# A nanobody against a colicin D immunity domain

The target, a bacterial colicin D immunity protein domain-containing protein: MTKREQLYYLLEAFKRGEYDIPTFCEAYQDVFYPDIPYDELTHSELAVFDALGEVVARFSPHEDDFKACPGFYRTAKEIEAAIQKASSDLSKQS

The starting nanobody: QVQLQESGGGLVQAGGSLRLSCAASGSDIGDDPVGWYRQAPGKQREFVAISYDGKIVYAGSVKGRFTISRDNAKNTVYLQMNSLEPEDTAVYYCNVIVNHRQYWGQGTQVTVSA

Modelled complex:
Amino acid sequence: MTKREQLYYLLEAFKRGEYDIPTFCEAYQDVFYPDIPYDELTHSELAVFDALGEVVARFSPHEDDFKACPGFYRTAKEIEAAIQKASSDLSKQS
Amino acid sequence: QVQLQESGGGLVQAGGSLRLSCAASGSDIGDDPVGWYRQAPGKQREFVAISYDGKIVYAGSVKGRFTISRDNAKNTVYLQMNSLEPEDTAVYYCNVIVNHRQYWGQGTQVTVSA
Repeated sequence: MTKREQLYYLLEAFKRGEYDIPTFCEAYQDVFYPDIPYDELTHSELAVFDALGEVVARFSPHEDDFKACPGFYRTAKEIEAAIQKASSDLSKQS
Repeated sequence: QVQLQESGGGLVQAGGSLRLSCAASGSDIGDDPVGWYRQAPGKQREFVAISYDGKIVYAGSVKGRFTISRDNAKNTVYLQMNSLEPEDTAVYYCNVIVNHRQYWGQGTQVTVSA
């Protein structure tokens, strides 16, 4: 499976309810980073996946984190919104 | 690939001080976000401190006693812990985010005796 195929699989598997937010975030980071698949993705795809990666990197399931520092940590609801936005943006690139 | 190694933990009496180190290898930390967290047995993990974008935030329970710092020449993050109390007893973990990926150390034990 190419990294591109794995990234699209993760988005679809999340939509099917196969991943919770913490599991999705870990899997996403393992696929997309640190060796970003520049040769497999268009510039537009890279922008979408990198934007999602920034949000995923700041995810915390811990209330004290995002209460202490809301300008940095991202909640599960924010991750879900970012995943939906990424899927929408990618579907517009057909 | 970034690897983190914490050190500097140990046994100390209440009122004492310890300095924890988190040495990074595989990439330079630079100004990347760095944080310290702790977990005591049977308790939920706690936020301790974070340094990011020129800002530093501490948990209320440690503010004024703990100080996060960095030495980029040594690629190392520190947590200076003063006025230690038994409630500070925990395994302490460092974390960095490099290129949007989180990296965690294995932890160092801090035990504060009454």

Numbering runs sequentially along each chain, without an antibody scheme. All structures and outcomes here come from computation, not experiment.

On one side of the site, target C69, F72 and Y73 form a largely aromatic patch that meets binder P33, F47, I50 and Y52. On the other, target Q29, D30, Y33, G53, E54 and A57 meet the binder's CDR3. Each mutant carries its swaps on the working design, the best so far, and is compared with it.

## The aromatic patch and nearby loops

What does P33W with Q102S do to the binder's predicted affinity?

Result: Lowers it sharply. Binder P33 in CDR1 rests on target F72, and Q102 in CDR3 hydrogen-bonds to the backbone of target A57. The mutant cannot be placed reliably. Tryptophan may crowd F72, or serine may fall short of the backbone.

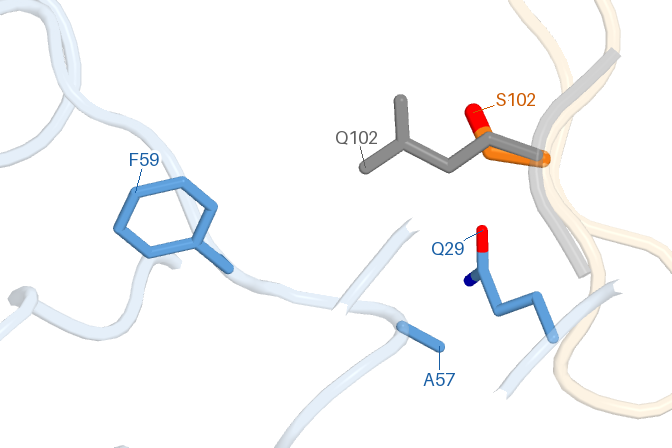
Q102S overlaid on the earlier pose, with the old side chain gray, the new one orange, and target Q29, A57 and F59 blue. Dashes in these pictures mark polar contacts in a single prediction; the text follows the consensus of the predictions, so the two can differ.

Is I50N with Y52R, both in CDR2, expected to be affinity-enhancing or affinity-reducing?

Result: Strongly reducing. Both original residues lie against target C69 and F72, and I50 also reaches Y73. No dependable binding mode emerges, plausibly because polar and charged groups suit this greasy surface poorly.

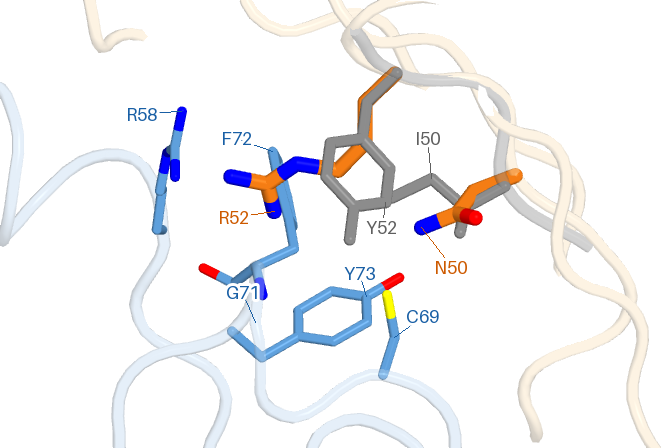
I50N and Y52R overlaid on the earlier pose, near target C69, F72 and Y73.

Does I50Y with D53I cost us any predicted binding?

Result: Yes, a great deal. Binder D53 in CDR2 only grazes target R58, while I50 sits against the aromatic patch. The mutant's placement is uncertain. Tyrosine's bulk is a suspect, though this pair cannot isolate it.

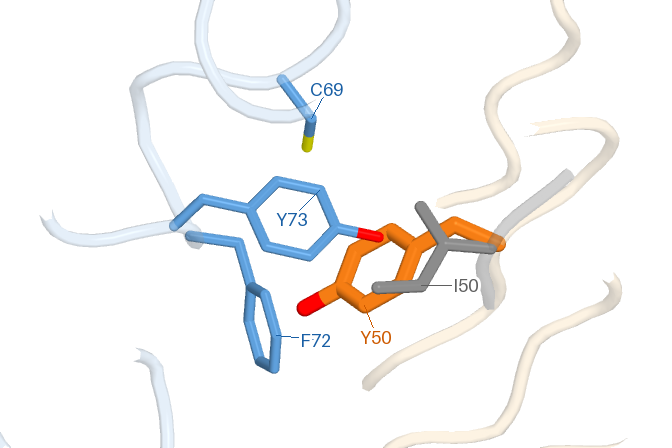
I50Y overlaid on the earlier pose, beside target C69, F72 and Y73.

What does N99F, in CDR3, do to modelled affinity?

Result: Lowers it greatly. Binder N99 merely brushes target Y33, yet the mutant has no convincing fit. The contacts do not explain this; asparagine might help shape the loop.

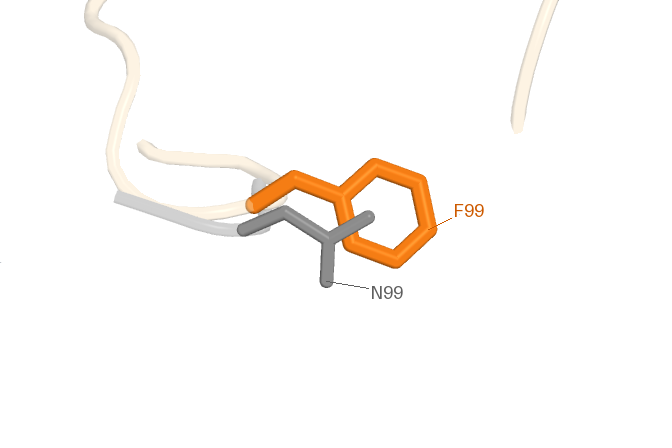
N99F, with no target residue close enough to be drawn.

Is Y52F with I97V expected to enhance or reduce affinity?

Result: Expected to reduce it heavily. Binder Y52 leans on target C69 and F72, and I97 in CDR3 on target A57 and F72. Removing just a hydroxyl and a methyl group leaves no trustworthy complex, and either swap could be responsible.

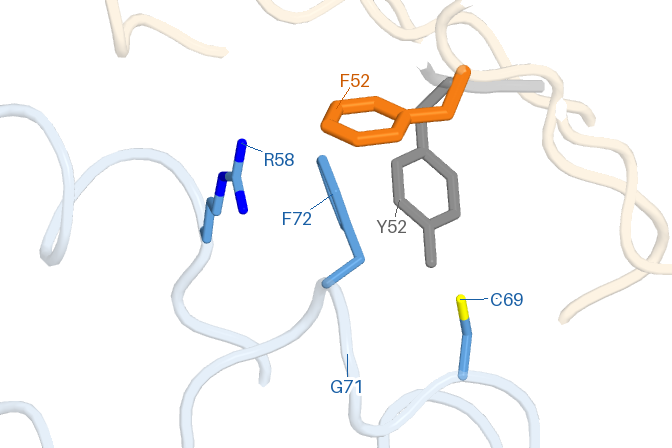
Y52F overlaid on the earlier pose, near target R58, C69, G71 and F72.

Does Y52F with I97E cost us binding in the model?

Result: Yes, severely. Again the binder finds no reliable position. Glutamate puts a charge where isoleucine met nonpolar target A57 and F72, but Y52F, shared with the previous mutant, may be the common problem.

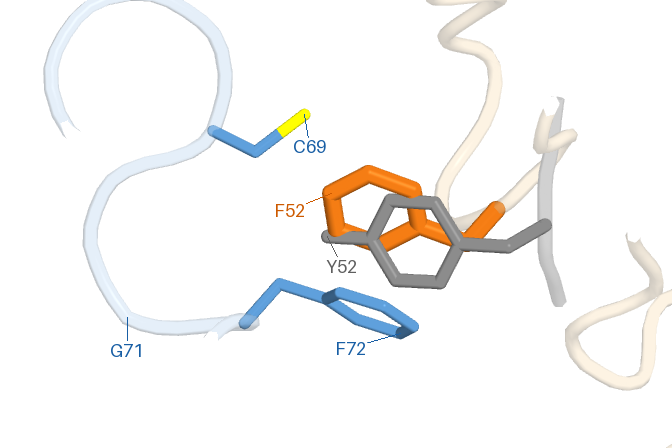
Y52F beside target C69, G71 and F72.

## The salt bridge to target D30

What does R101K, in CDR3, do to predicted affinity?

Result: Raises it. Like arginine, lysine forms a salt bridge with target D30 and lies against target Y33. The unchanged partners do not explain the gain, though the slimmer side chain may fit more easily. R101K joins the working design.

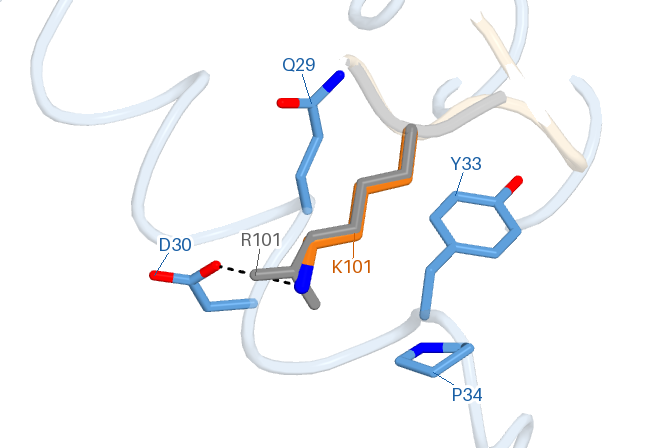
R101K among target Q29, D30, Y33 and P34.

Is P33G with K101A expected to be enhancing or reducing?

Result: Strongly reducing, with no credible placement. Glycine lacks the ring that touched target F72, and alanine cannot pair with target D30. Either loss could matter.

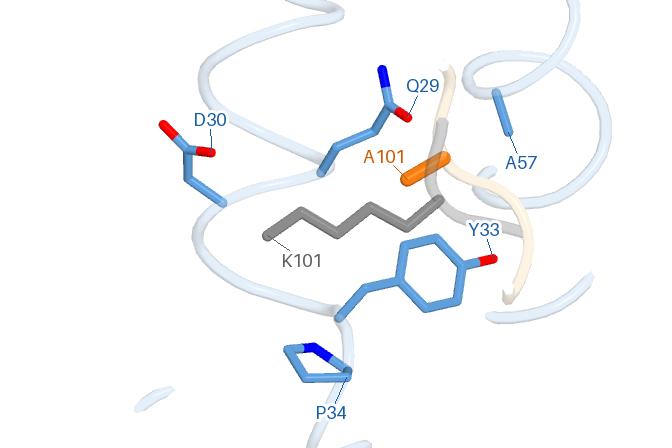
K101A near target Q29, D30, Y33 and P34.

## CDR2 against target F72

Does I50Y alone cost us predicted binding?

Result: Yes, a large amount. The complex becomes uncertain even without D53I. The space against target C69, F72 and Y73 probably suits an aliphatic side chain better than a bulky ring.

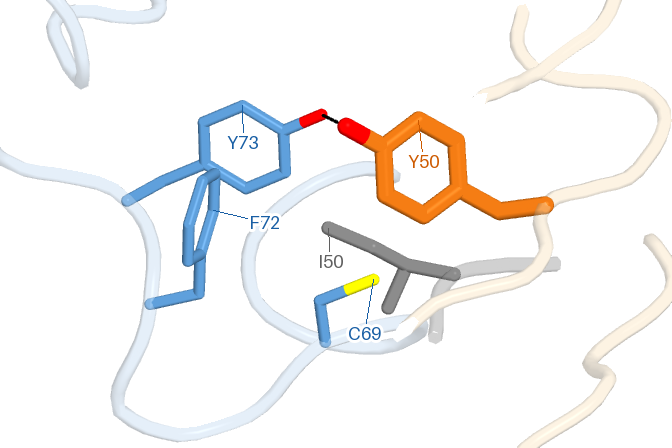
I50Y beside target C69, F72 and Y73.

What does Y52L do to computed affinity?

Result: Lowers it steeply. Leucine replaces the ring lying on target C69 and F72, and no clear binding mode remains. Hydrophobicity alone seems insufficient here.

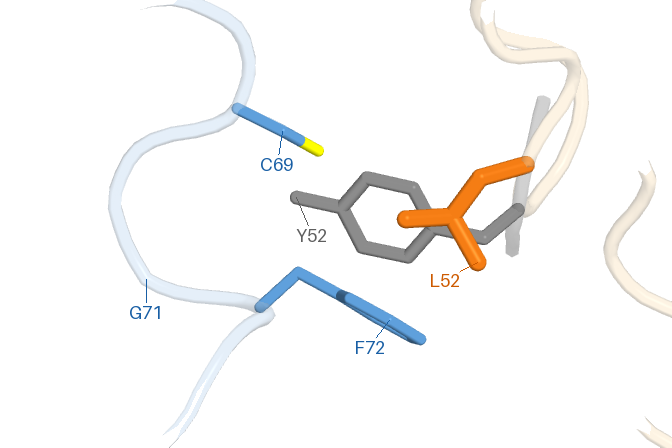
Y52L near target C69, G71 and F72.

## Binder position 100 and its surroundings

Is H100F, in CDR3, expected to enhance or reduce affinity?

Result: Expected to reduce it. Phenylalanine keeps histidine's backbone hydrogen bond to target Q29 and its contact with Y33 and E54, but trades target G53 for A57. A larger, nonpolar ring may suit this partly polar surface less well.

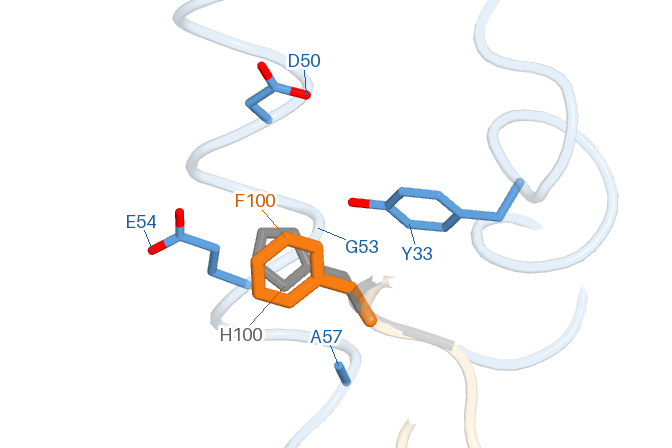
H100F among target Y33, D50, G53, E54 and A57.

Does H100R cost us anything in predicted binding?

Result: Yes, a lot. Arginine keeps contact with target Y33, G53 and E54, adds A57 and forms a salt bridge with target D50, but the backbone hydrogen bond to Q29 goes. Reaching D50 may force the long side chain into an awkward fit.

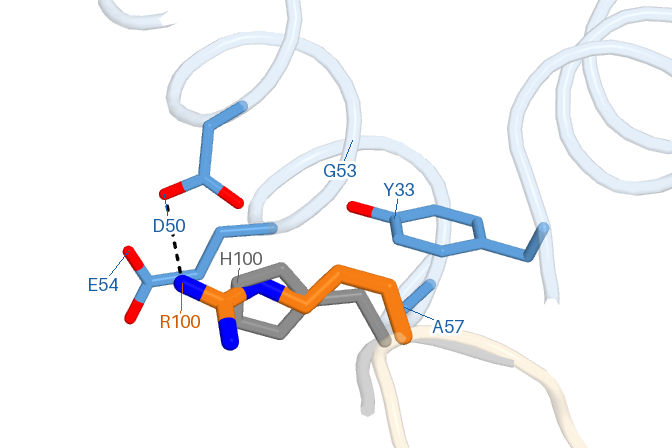
H100R with target Y33, D50, G53, E54 and A57.

What does I50L with H100N do to predicted affinity?

Result: Raises it. Leucine retains isoleucine's contacts with target C69, F72 and Y73. Asparagine hydrogen-bonds to target Y33 and nestles against Y33, G53, E54 and A57. Position 100 gives up its backbone hydrogen bond to target Q29, while binder Q102 gains one. This rearrangement may help, but neither swap can be credited alone. Both enter the working design.

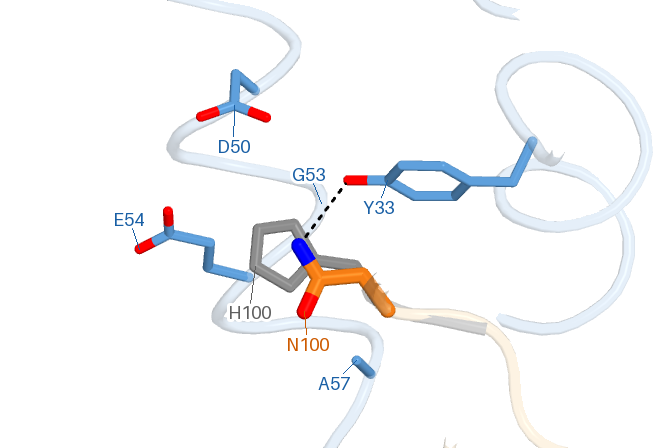
H100N among target Y33, D50, G53, E54 and A57.

Is I97L with N100D expected to be enhancing or reducing?

Result: Reducing. Leucine still touches target A57 and F72. Aspartate restores the backbone hydrogen bond to target Q29 but loses the bond to Y33 and contact with G53. Binder K101 slips off Q29, and Q102 loses its bonds to target Q29 and F59. A negative charge near target E54 is a plausible cause, though I97L may contribute.

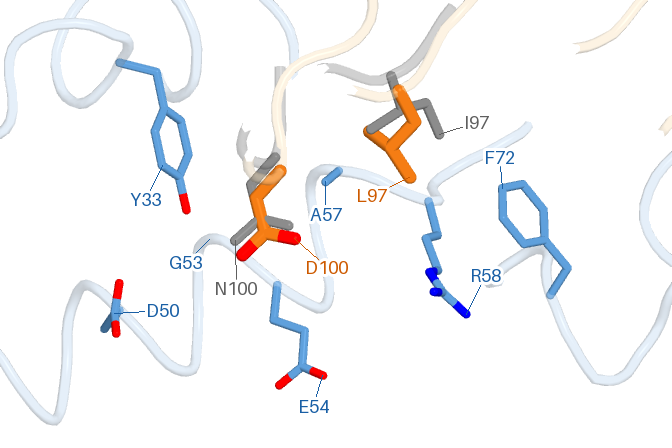
I97L and N100D near target Y33, E54, A57 and F72.

Does N100L with K101I cost us modelled binding?

Result: Yes, heavily, and the binder cannot be positioned with confidence. These nonpolar side chains can supply neither the hydrogen bond to target Y33 nor the salt bridge to D30, which likely explains the drop.

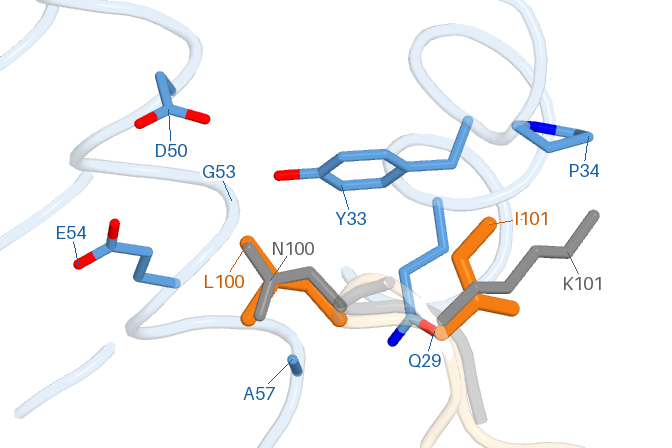
N100L and K101I overlaid on the earlier pose, near target Q29, Y33, E54 and A57.

## Both sides of the site

What does P33N with N100R do to predicted affinity?

Result: Lowers it drastically, leaving no dependable complex. The pair replaces the proline on target F72 and the small amide bonded to target Y33, so it may disturb both sides.

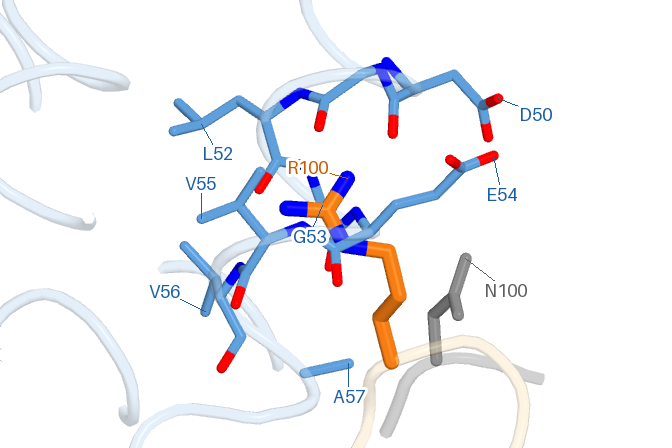
N100R overlaid on the earlier pose, beside target D50, G53, E54 and A57.

Is Y52I expected to enhance or reduce affinity?

Result: Expected to reduce it greatly. In the working design, binder Y52 rests on target F72, and with isoleucine the placement turns unreliable. As with leucine, a branched chain seems a poor substitute for tyrosine's flat ring.

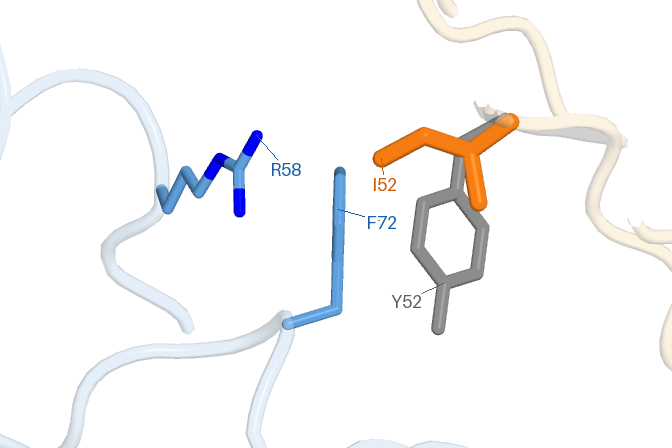
Y52I overlaid on the earlier pose, near target R58 and F72.

Does N100R alone cost us predicted binding?

Result: Yes, binding is lost to a moderate degree. Arginine again pairs with target D50 and touches Y33, E54 and A57, but gives up the hydrogen bond to Y33 and contact with G53. This mutant can still be placed, suggesting that P33N added to the earlier damage.

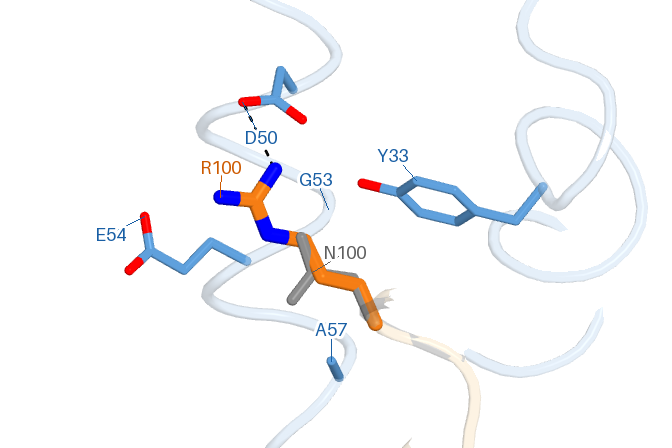
N100R among target Y33, D50, G53, E54 and A57.

## What this target wants

The best design carries I50L, H100N and R101K: QVQLQESGGGLVQAGGSLRLSCAASGSDIGDDPVGWYRQAPGKQREFVALSYDGKIVYAGSVKGRFTISRDNAKNTVYLQMNSLEPEDTAVYYCNVIVNNKQYWGQGTQVTVSA

It is predicted to bind far better than the starting nanobody, with moderate confidence in the modelled interface.

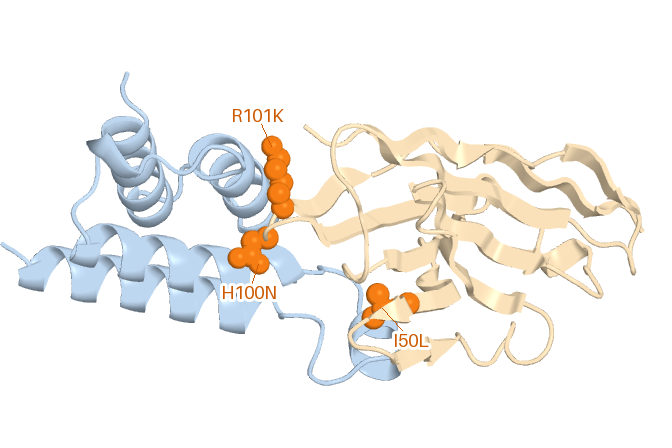
The final complex, with the target pale blue, the binder pale orange and the changed side chains as orange spheres.

Around target F72, the predictions favor leucine or isoleucine at binder position 50 and tyrosine at 52. They also support keeping P33 and I97, although these were changed only in pairs.

In CDR3, they favor a compact, uncharged polar residue at 100, such as asparagine bonded to target Y33, and lysine at 101 for the salt bridge to target D30. N99 is best retained, and Q102 supplies hydrogen bonds to target Q29, A57 and F59.

The binder's framework contributes too, though it was never varied: Y37 hydrogen-bonds to target Y73, R45 pairs with D65, and F47 lies against D64, A68 and Y73.

The predictions argue against tyrosine at 50, aliphatic replacements at 52, and phenylalanine at 99 or 100. They also disfavor arginine at 100, even though it makes a new salt bridge.